A nanobody against a YlbF family regulator

The starting design was a nanobody of 117 residues that lay across the helices of a YlbF family regulator from Thermoanaerobacteraceae, touching them with all three CDR loops. Every structure and binding outcome here was computed, and nothing was measured.

The target, possibly one domain of the full protein: MSLVLAKALELGAALSKCEELREVREAERAMLEDPAARALIEEFQNCRQELEWARLQGMEPTAEQEEAFRSVRERMNANPHIIRFLEVQERFEKVLQQVNQIISHALYGGCGGGCAGCSGCEE

The starting nanobody: QLQLVESGGGLVQAGGSMRLSCAASGFIRRMSMGWHRQAPGKQRELVAKISDRGTLYDDSVKGRFTISRDNTKNTVYLQMNSLKVEDTAVYYCAAENDIRPDDKEYWGQGTQVTVSS

Modelled complex:
């Protein structure tokens, strides 16, 4: 096993045990166990599907369909379990983004060493 | 940020089969994923979609195409059988969050599928 792959396995283990991922799993469970949150998620998915299929058939969504979609989005933004899940998911996504930024910097950070080619390091 | 990369496209004879893959690089949780296609001179149209609620297919591909998802690989597949010249298009993988009401759609770069007679 190469050193790179060995370190990648260690990173995977760290990610699988990090608090941010644990919080995502716990928040998801709490959200899906809450009947109000489940009902809102189902309603949102139904409304979005109706809008999509109307447009695929060359039709404009009705004003009632658009209002229903707007209404469910507002109610989802007020549900504490849904908000919590979205917040913790965003924190974990940021951890992954930071990991990717570290890797990218290691591979391409030197391309900006002179920084004369800050136009994407084409040089 | 979610990135989608399609693969598996190319040239195939009418009546043939092809499997498209869409690999997602990022954290996929509560996402609907699907395939759209755009034929020359036409608007992009939904082909198939997979979510926690099941699968949806455009009538023109029903019975010939199968969408599936392997969550352990963050990958969605489109198995295309009994291909017709009319299936020629650029095929795009797409994803959207089922829980984040203001989230944007994510799109791949597309893969060309050409069906020759």
């Amino acid at each position: 096993m190469s050193l790179v792959l060995a370190k990648a396995l260690e990173l995977g283990a760290a990610l699988s045990k990090c608090e941010e991922l644990r919080e995502v799993r716990e928040a998801e469970r709490a959200m899906l166990e809450d009947p109000a949150a489940r009902a809102l998620i189902e309603e949102f998915q139904n409304c979005r599907q109706e809008l999509e299929w109307a447009r695929l058939q060359g039709m404009e969504p009705t004003a009632e369909q658009e209002e229903a979609f707007r209404s469910v989005r507002e109610r989802m933004n007020a549900n504490p379990h849904i908000i919590r899940f979205l917040e913790v998911q965003e924190r974990f996504e940021k951890v992954l983004q930071q990991v990717n930024q570290i890797i990218s910097h290691a591979l391409y950070g030197g391309c900006g060493g002179g920084c004369a080619g800050c136009s994407g390091c084409e040089e | 940020q979610l990135q989608l990369v399609e693969s598996g496209g190319g040239l195939v004879q009418a009546g043939g089969s092809m499997r498209l893959s869409c690999a997602a690089s990022g954290f996929i949780r509560r996402m609907s994923m699907g395939w759209h296609r755009q034929a020359p001179g036409k608007q992009r149209e939904l082909v198939a979609k997979i979510s926690d609620r099941g699968t949806l297919y455009d009538d023109s591909v029903k019975g010939r195409f199968t969408i599936s998802r392997d969550n352990t690989k963050n990958t969605v597949y489109l198995q295309m059988n009994s291909l017709k010249v009319e299936d020629t298009a650029v095929y795009y993988c797409a994803a959207e969050n089922d829980i984040r009401p203001d989230d944007k759609e994510y799109w791949g770069q597309g893969t060309q599928v050409t069906v020759s007679s």

Residues are numbered sequentially along each chain, without an antibody scheme. In the binder's CDR1, F27 rested on a patch including the target's L21, V24 and F92, while R29 and R30 paired with the target's E28. In CDR2, K49 paired with the target's E52, and R53 reached its Q45 and N46. In CDR3, E96 and D98 formed salt bridges with the target's R48, I99 sat among its M31, I41, F85 and L86, and P101 lay against its R73 and N77. Each mutant was made from the working design, the best so far, and compared with it.

The first mutant combined N97->Y and D102->K. The asparagine had made a backbone hydrogen bond to the target's R48, and the aspartate had only grazed its R73. Predicted affinity decreased. Y97 kept the backbone bond and reached the target's Q89 and E93, while K102 stayed at the margin. A positive charge near the target's R73 may have been unfavorable, but the two effects could not be separated, and neither substitution was kept.

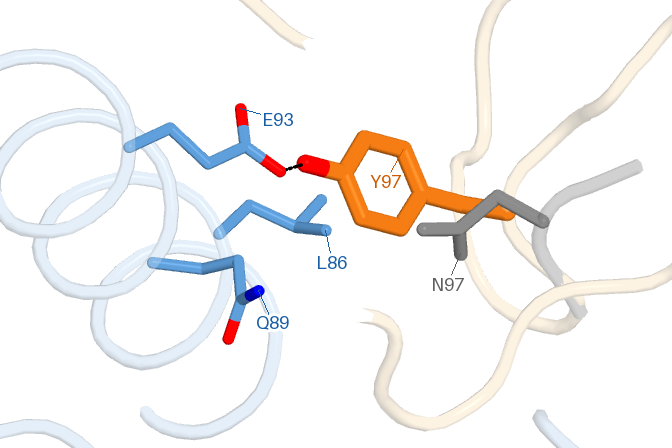
N97->Y is shown beside the target's L86, Q89 and E93, with the old side chain gray, the new one orange and target residues blue. These views use one predicted model apiece and draw its polar contacts as dashes; the text counts only contacts that most of the models share.

Next came L56->M in CDR2, where the leucine had rested against the target's Q49 and W53. Computed binding was about the same, so the starting design stayed. The methionine touched the target's E52, W53 and L56, apparently trading one set of hydrophobic contacts for a comparable one.

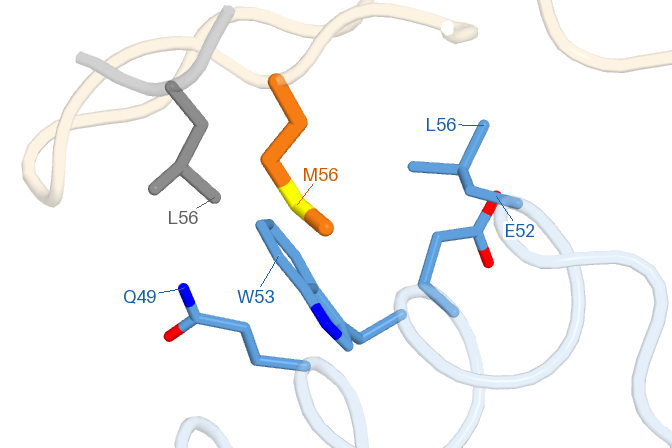
The binder's L56->M is shown with the target's Q49, E52, W53 and L56.

In the binder's CDR1, M31->Y replaced a residue with no consistent target contact. The mutant was predicted to bind more tightly and became the working design. The tyrosine only brushed the target's Q89 and E93, but the binder's N97 gained a hydrogen bond to that Q89, and P101 reached the target's M76. Although the binder's F27 and R29 lost some packing, the ring may have helped indirectly by positioning the loops.

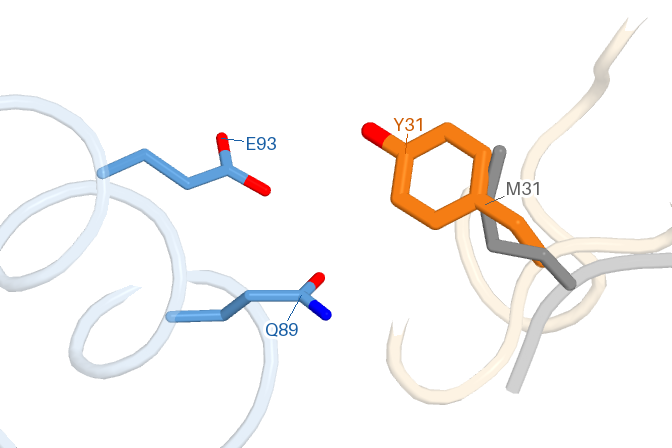
The binder's M31->Y is shown with the target's Q89 and E93.

E96->Q and P101->E were tried together in CDR3. E96 had paired with the target's R48, and P101 had lain against its R73 and M76. Computed binding went down. Q96 offered a hydrogen bond in place of the salt bridge, and E101 kept hold of the target's R73 but lost M76. Either the missing charge pair or the missing proline could have been responsible.

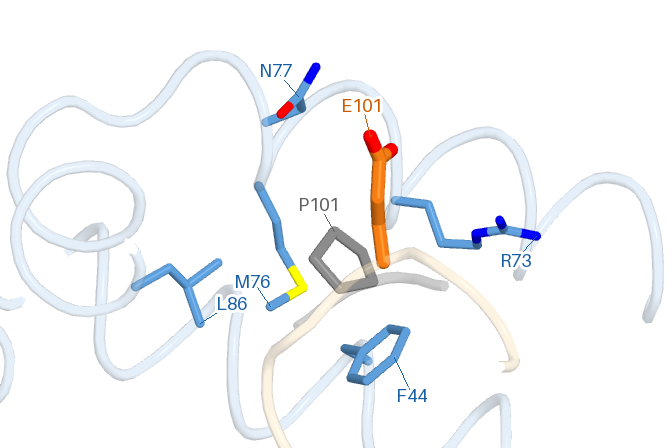
P101->E is shown among the target's F44, R73, M76, N77 and L86.

R30->Y changed a CDR1 arginine that had formed a salt bridge with the target's E28 and leaned on its F85. The substitution was expected to reduce affinity. Tyrosine touched both residues and hydrogen-bonded to the glutamate, which suggested that a neutral hydroxyl was an incomplete replacement for arginine's charged end.

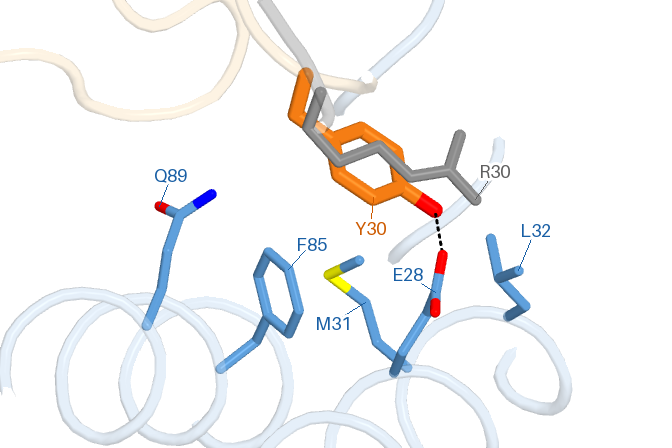
R30->Y is shown near the target's E28, L32 and F85.

One position earlier, R29->G removed the other arginine paired with the target's E28, a residue that also made a backbone hydrogen bond to its Q89. Predicted affinity decreased sharply. Glycine held no lasting contact with the target. Losing those interactions was the likely cause, perhaps compounded by a more flexible loop.

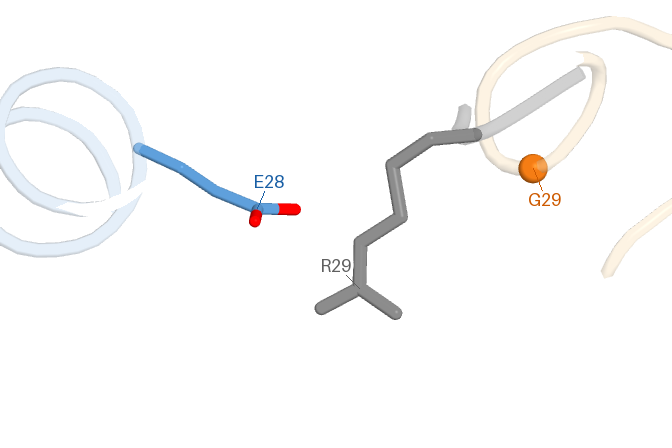
R29->G is shown with the target's E28.

Back in CDR3, R100->S was paired with D102->E. The arginine had touched the target's L86, and the aspartate had no stable partner. Computed binding went up, and both substitutions joined Y31 in the working design. S100 still touched that leucine, E102 just reached the target's R73, and P101 gained contact with its N77. These small shifts did not clearly explain the gain, and neither substitution could be credited alone.

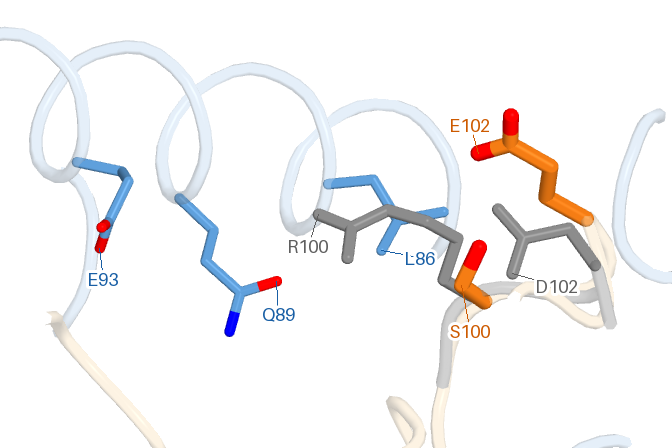
R100->S and D102->E are shown with the target's L86, Q89 and E93.

Another mutant carried R53->S and N97->D. R53 had packed against and hydrogen-bonded to the target's Q45 and N46, while N97 had bonded to its R48 and Q89. The pair was predicted to impair binding severely. The nanobody could not be placed reliably on the target, so there were no new contacts to interpret. Disturbing polar contacts in two loops at once may have been too much.

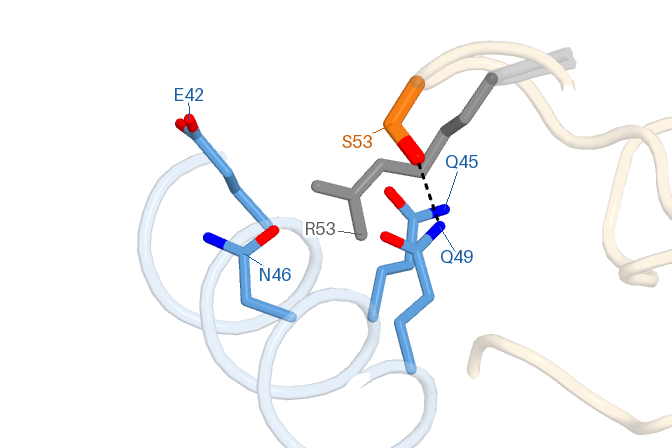
R53->S is shown with the target's E42, Q45, N46 and Q49.

R30->K exchanged one positive side chain for another, where arginine had engaged the target's E28 and F85. This mutant was predicted to bind far more weakly. Lysine retained both partners, salt bridge included, but the binder's R29 lost its packing on the target's E28 and its backbone bond to Q89. Together with the tyrosine result, this suggested that arginine's reach and flat, hydrogen-bonding end mattered beyond its charge.

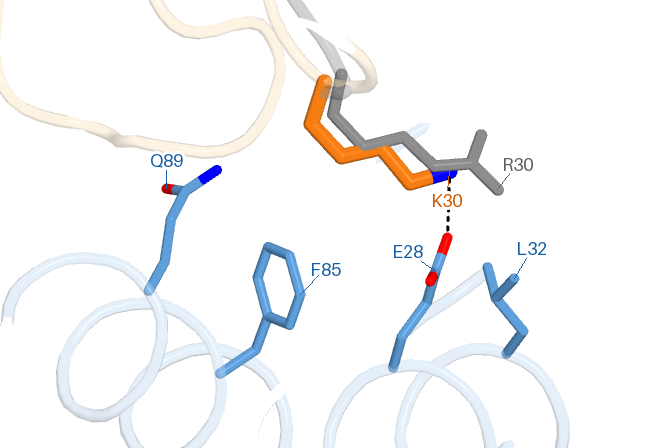
R30->K is shown with the target's E28, L32, F85 and Q89.

N97->V then changed, on its own, the CDR3 asparagine that bonded to the target's R48 and Q89. Computed binding went down steeply. Valine preserved the backbone bond to the arginine but had no polar group to offer the glutamine, and the binder's S100 and D103 also lost contacts. The small amide probably helped to seat this stretch of the loop.

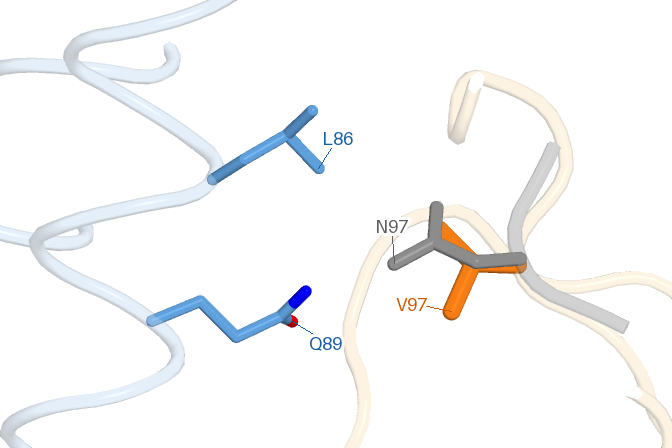
N97->V is shown with the target's L86 and Q89.

L56->I and I99->T came as a pair. The binder's L56 had touched the target's own L56, and I99 had nestled among the target's M31, I41, F85 and L86. Predicted affinity was essentially unchanged, and neither was carried forward. I56 only skimmed the target's Q49, while T99 kept the hydrophobic cluster apart from L86, which the binder's P101 now touched. Threonine, branched like isoleucine, seemed to preserve enough of the fit.

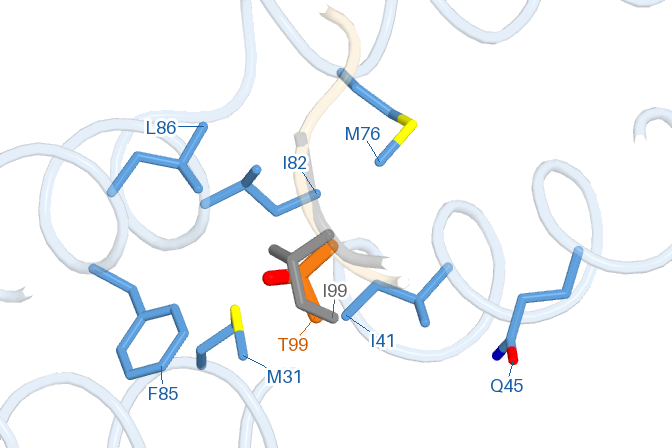
I99->T is shown among the target's M31, I41, F85 and L86.

R53->Q was combined with P101->Y. The arginine had engaged the target's Q45 and N46, and the proline its R73, M76 and N77. The combination was expected to reduce affinity greatly. Q53 bonded to the target's Q45 but no longer reached N46, and Y101 exchanged the target's M76 for I83 and L86. The shorter reach at one site or the added bulk at the other could have explained the loss.

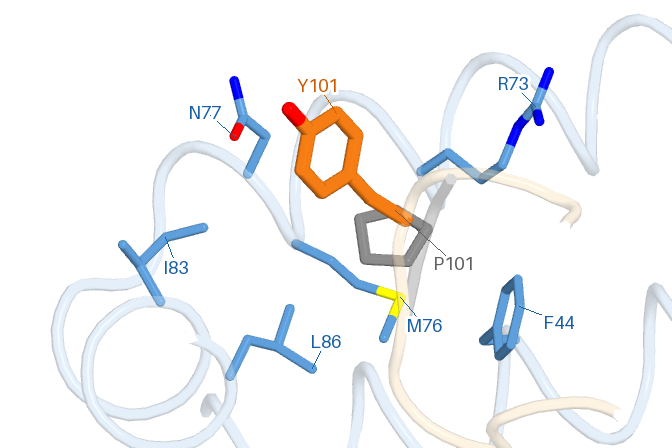
P101->Y is shown near the target's R73, M76, N77, I83 and L86.

D98->W replaced a CDR3 aspartate that had a salt bridge to the target's R48 and a backbone hydrogen bond to its Q45. Predicted affinity decreased by a wide margin. No trustworthy arrangement of the complex emerged, so the reason remained uncertain, though the large indole may not have fitted against that helix.

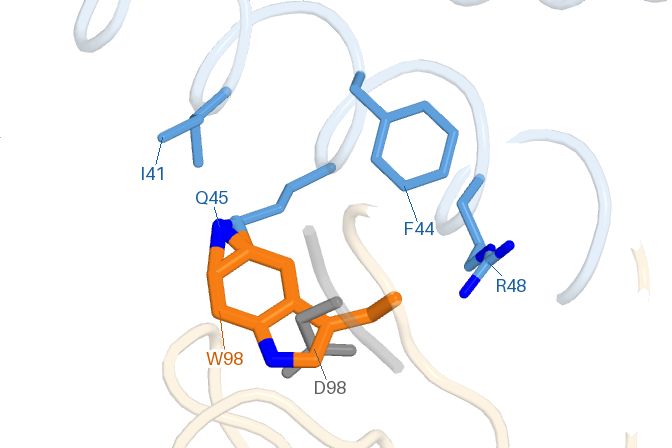
D98->W is shown with the target's I41, F44, Q45 and R48.

In CDR1, S32->M lengthened a side chain that had scarcely reached the target's R48. The mutant was predicted to bind more weakly. Methionine did settle against that arginine, but F27 lost the target's V24, and R29 lost its packing on the target's E28 and its bond to Q89. The new contact seemed to come at the expense of the rest of CDR1.

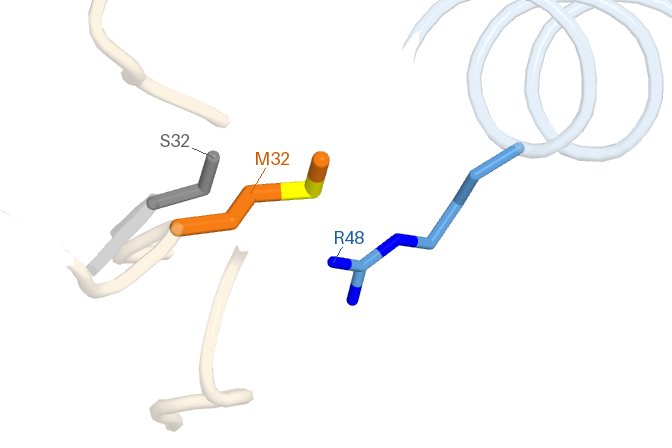
S32->M is shown with the target's R48.

G26->S and D98->G were then made together. G26 had been in faint contact with the target's L96, and D98 had engaged its Q45 and R48. Computed binding held about level, and the working design stayed. S26 touched the target's E93, while G98 kept the backbone bond and gave up the salt bridge. That bridge was therefore either dispensable or compensated, which made bulk the likelier problem with tryptophan.

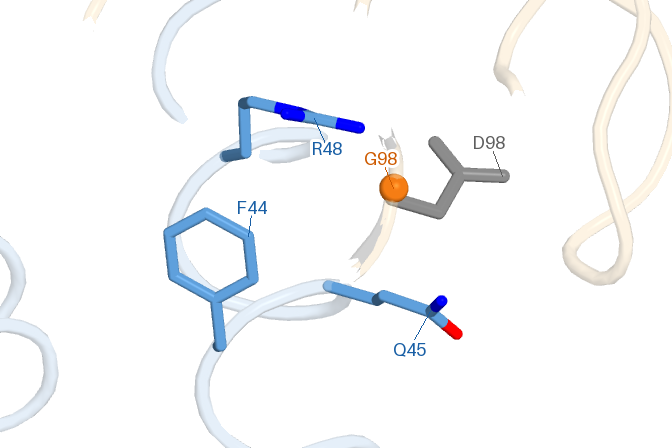
D98->G is shown with the target's F44, Q45 and R48.

Y31->M restored the binder's original methionine, removing a tyrosine that had only lightly touched the target's Q89. The reversal was predicted to impair binding greatly. Methionine again found no steady partner, and the binder's R29 and N97 both lost their hydrogen bonds to that glutamine. This supported the idea that the tyrosine worked by organizing its neighbors.

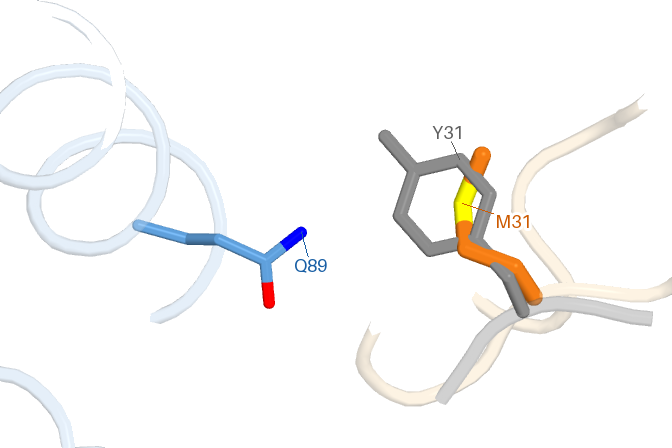
The binder's Y31->M is shown with the target's Q89.

S32->R returned to the serine on the fringe of the target's R48. Predicted affinity hardly moved, and the substitution was not kept. The new arginine formed a salt bridge with the target's E52 but also lay against its positively charged R48. The bridge, which methionine could not make, may have offset both that repulsion and the cost of a longer side chain.

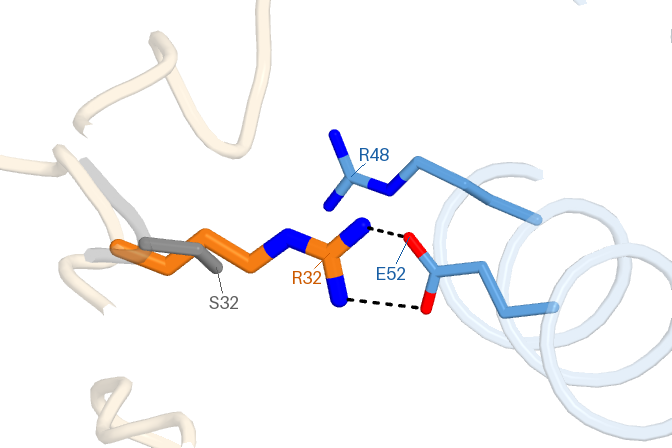
S32->R is shown with the target's R48 and E52.

P101->L altered only the proline resting on the target's R73, M76 and N77. Computed binding went down a long way. Leucine kept those contacts and added the target's L86, yet the binder's S100 lost that same partner, and its R29 and R53 lost hydrogen bonds. Since every mutant lacking this proline fared worse, its ring probably held CDR3 in a favorable shape.

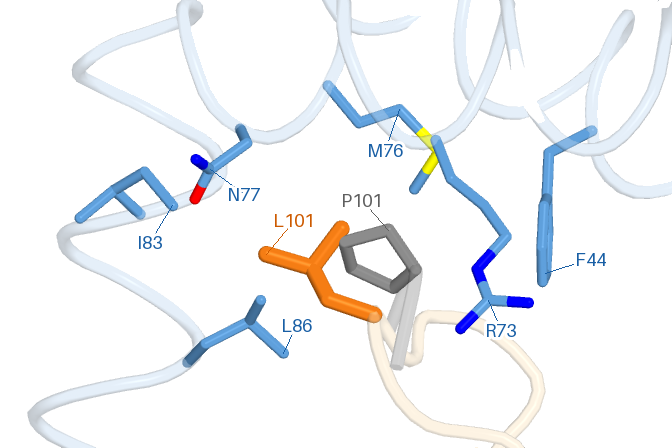
P101->L is shown near the target's R73, M76, N77 and L86.

D103->W changed a CDR3 aspartate that had lain against the target's F69. It was expected to enhance affinity and entered the working design. Tryptophan spread across the target's R48, L51, E52 and F69, and the binder's E105 gained a salt bridge to the target's R55, though it also approached the like-charged E52. A broad aromatic surface probably suited this partly hydrophobic patch better than a carboxylate, outweighing contacts lost elsewhere.

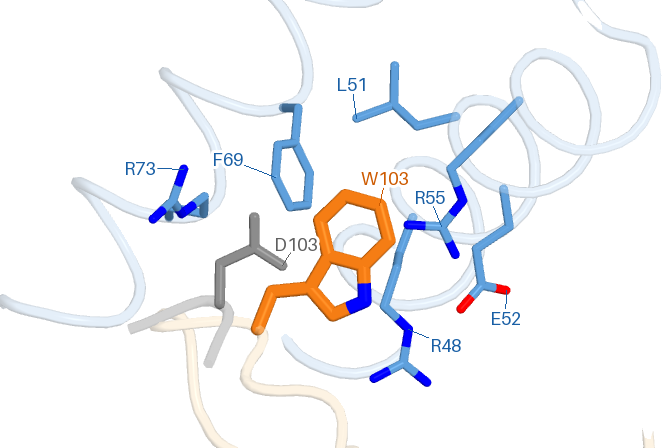
D103->W is shown with the target's R48, L51, E52, R55, F69 and R73.

That mutant was the best design overall. It carried M31->Y, R100->S, D102->E and D103->W, and it was predicted to bind far more tightly than the starting nanobody, with a confidently modelled interface.

The final sequence: QLQLVESGGGLVQAGGSMRLSCAASGFIRRYSMGWHRQAPGKQRELVAKISDRGTLYDDSVKGRFTISRDNTKNTVYLQMNSLKVEDTAVYYCAAENDISPEWKEYWGQGTQVTVSS

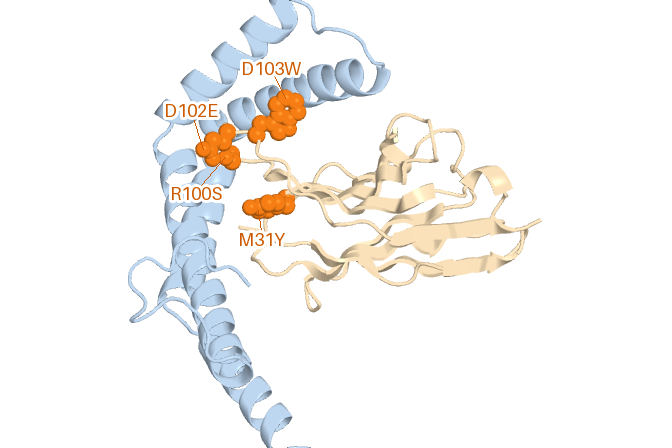
The whole final complex is shown with the target pale blue, the binder pale orange and the side chains that differ from the start as orange spheres.

So what did this target want from a binder? In CDR1, the predictions favored arginines at positions 29 and 30 facing the target's E28. Around the target's Q89, they favored tyrosine at binder position 31 and asparagine at 97. In CDR3 they also favored proline at 101, tryptophan at 103 against the target's L51 and F69, and S100 with E102 as a pair. The binder's F27 and I99 covered hydrophobic patches, its E96 and D98 met the target's R48, and its R53 reached the target's Q45 and N46, although the need for each of these side chains was less firmly established.

The predictions argued against replacing either CDR1 arginine, even with lysine at 30, against exchanging the amide at 97 or the proline at 101, and against tryptophan at 98 or methionine at 32. Binder position 56 was tolerant, as were threonine at 99 and glycine at 98 in the pairs tried. An added contact was often not enough, and the predictions favored designs that gained one while preserving the polar network around the target's E28 and Q89.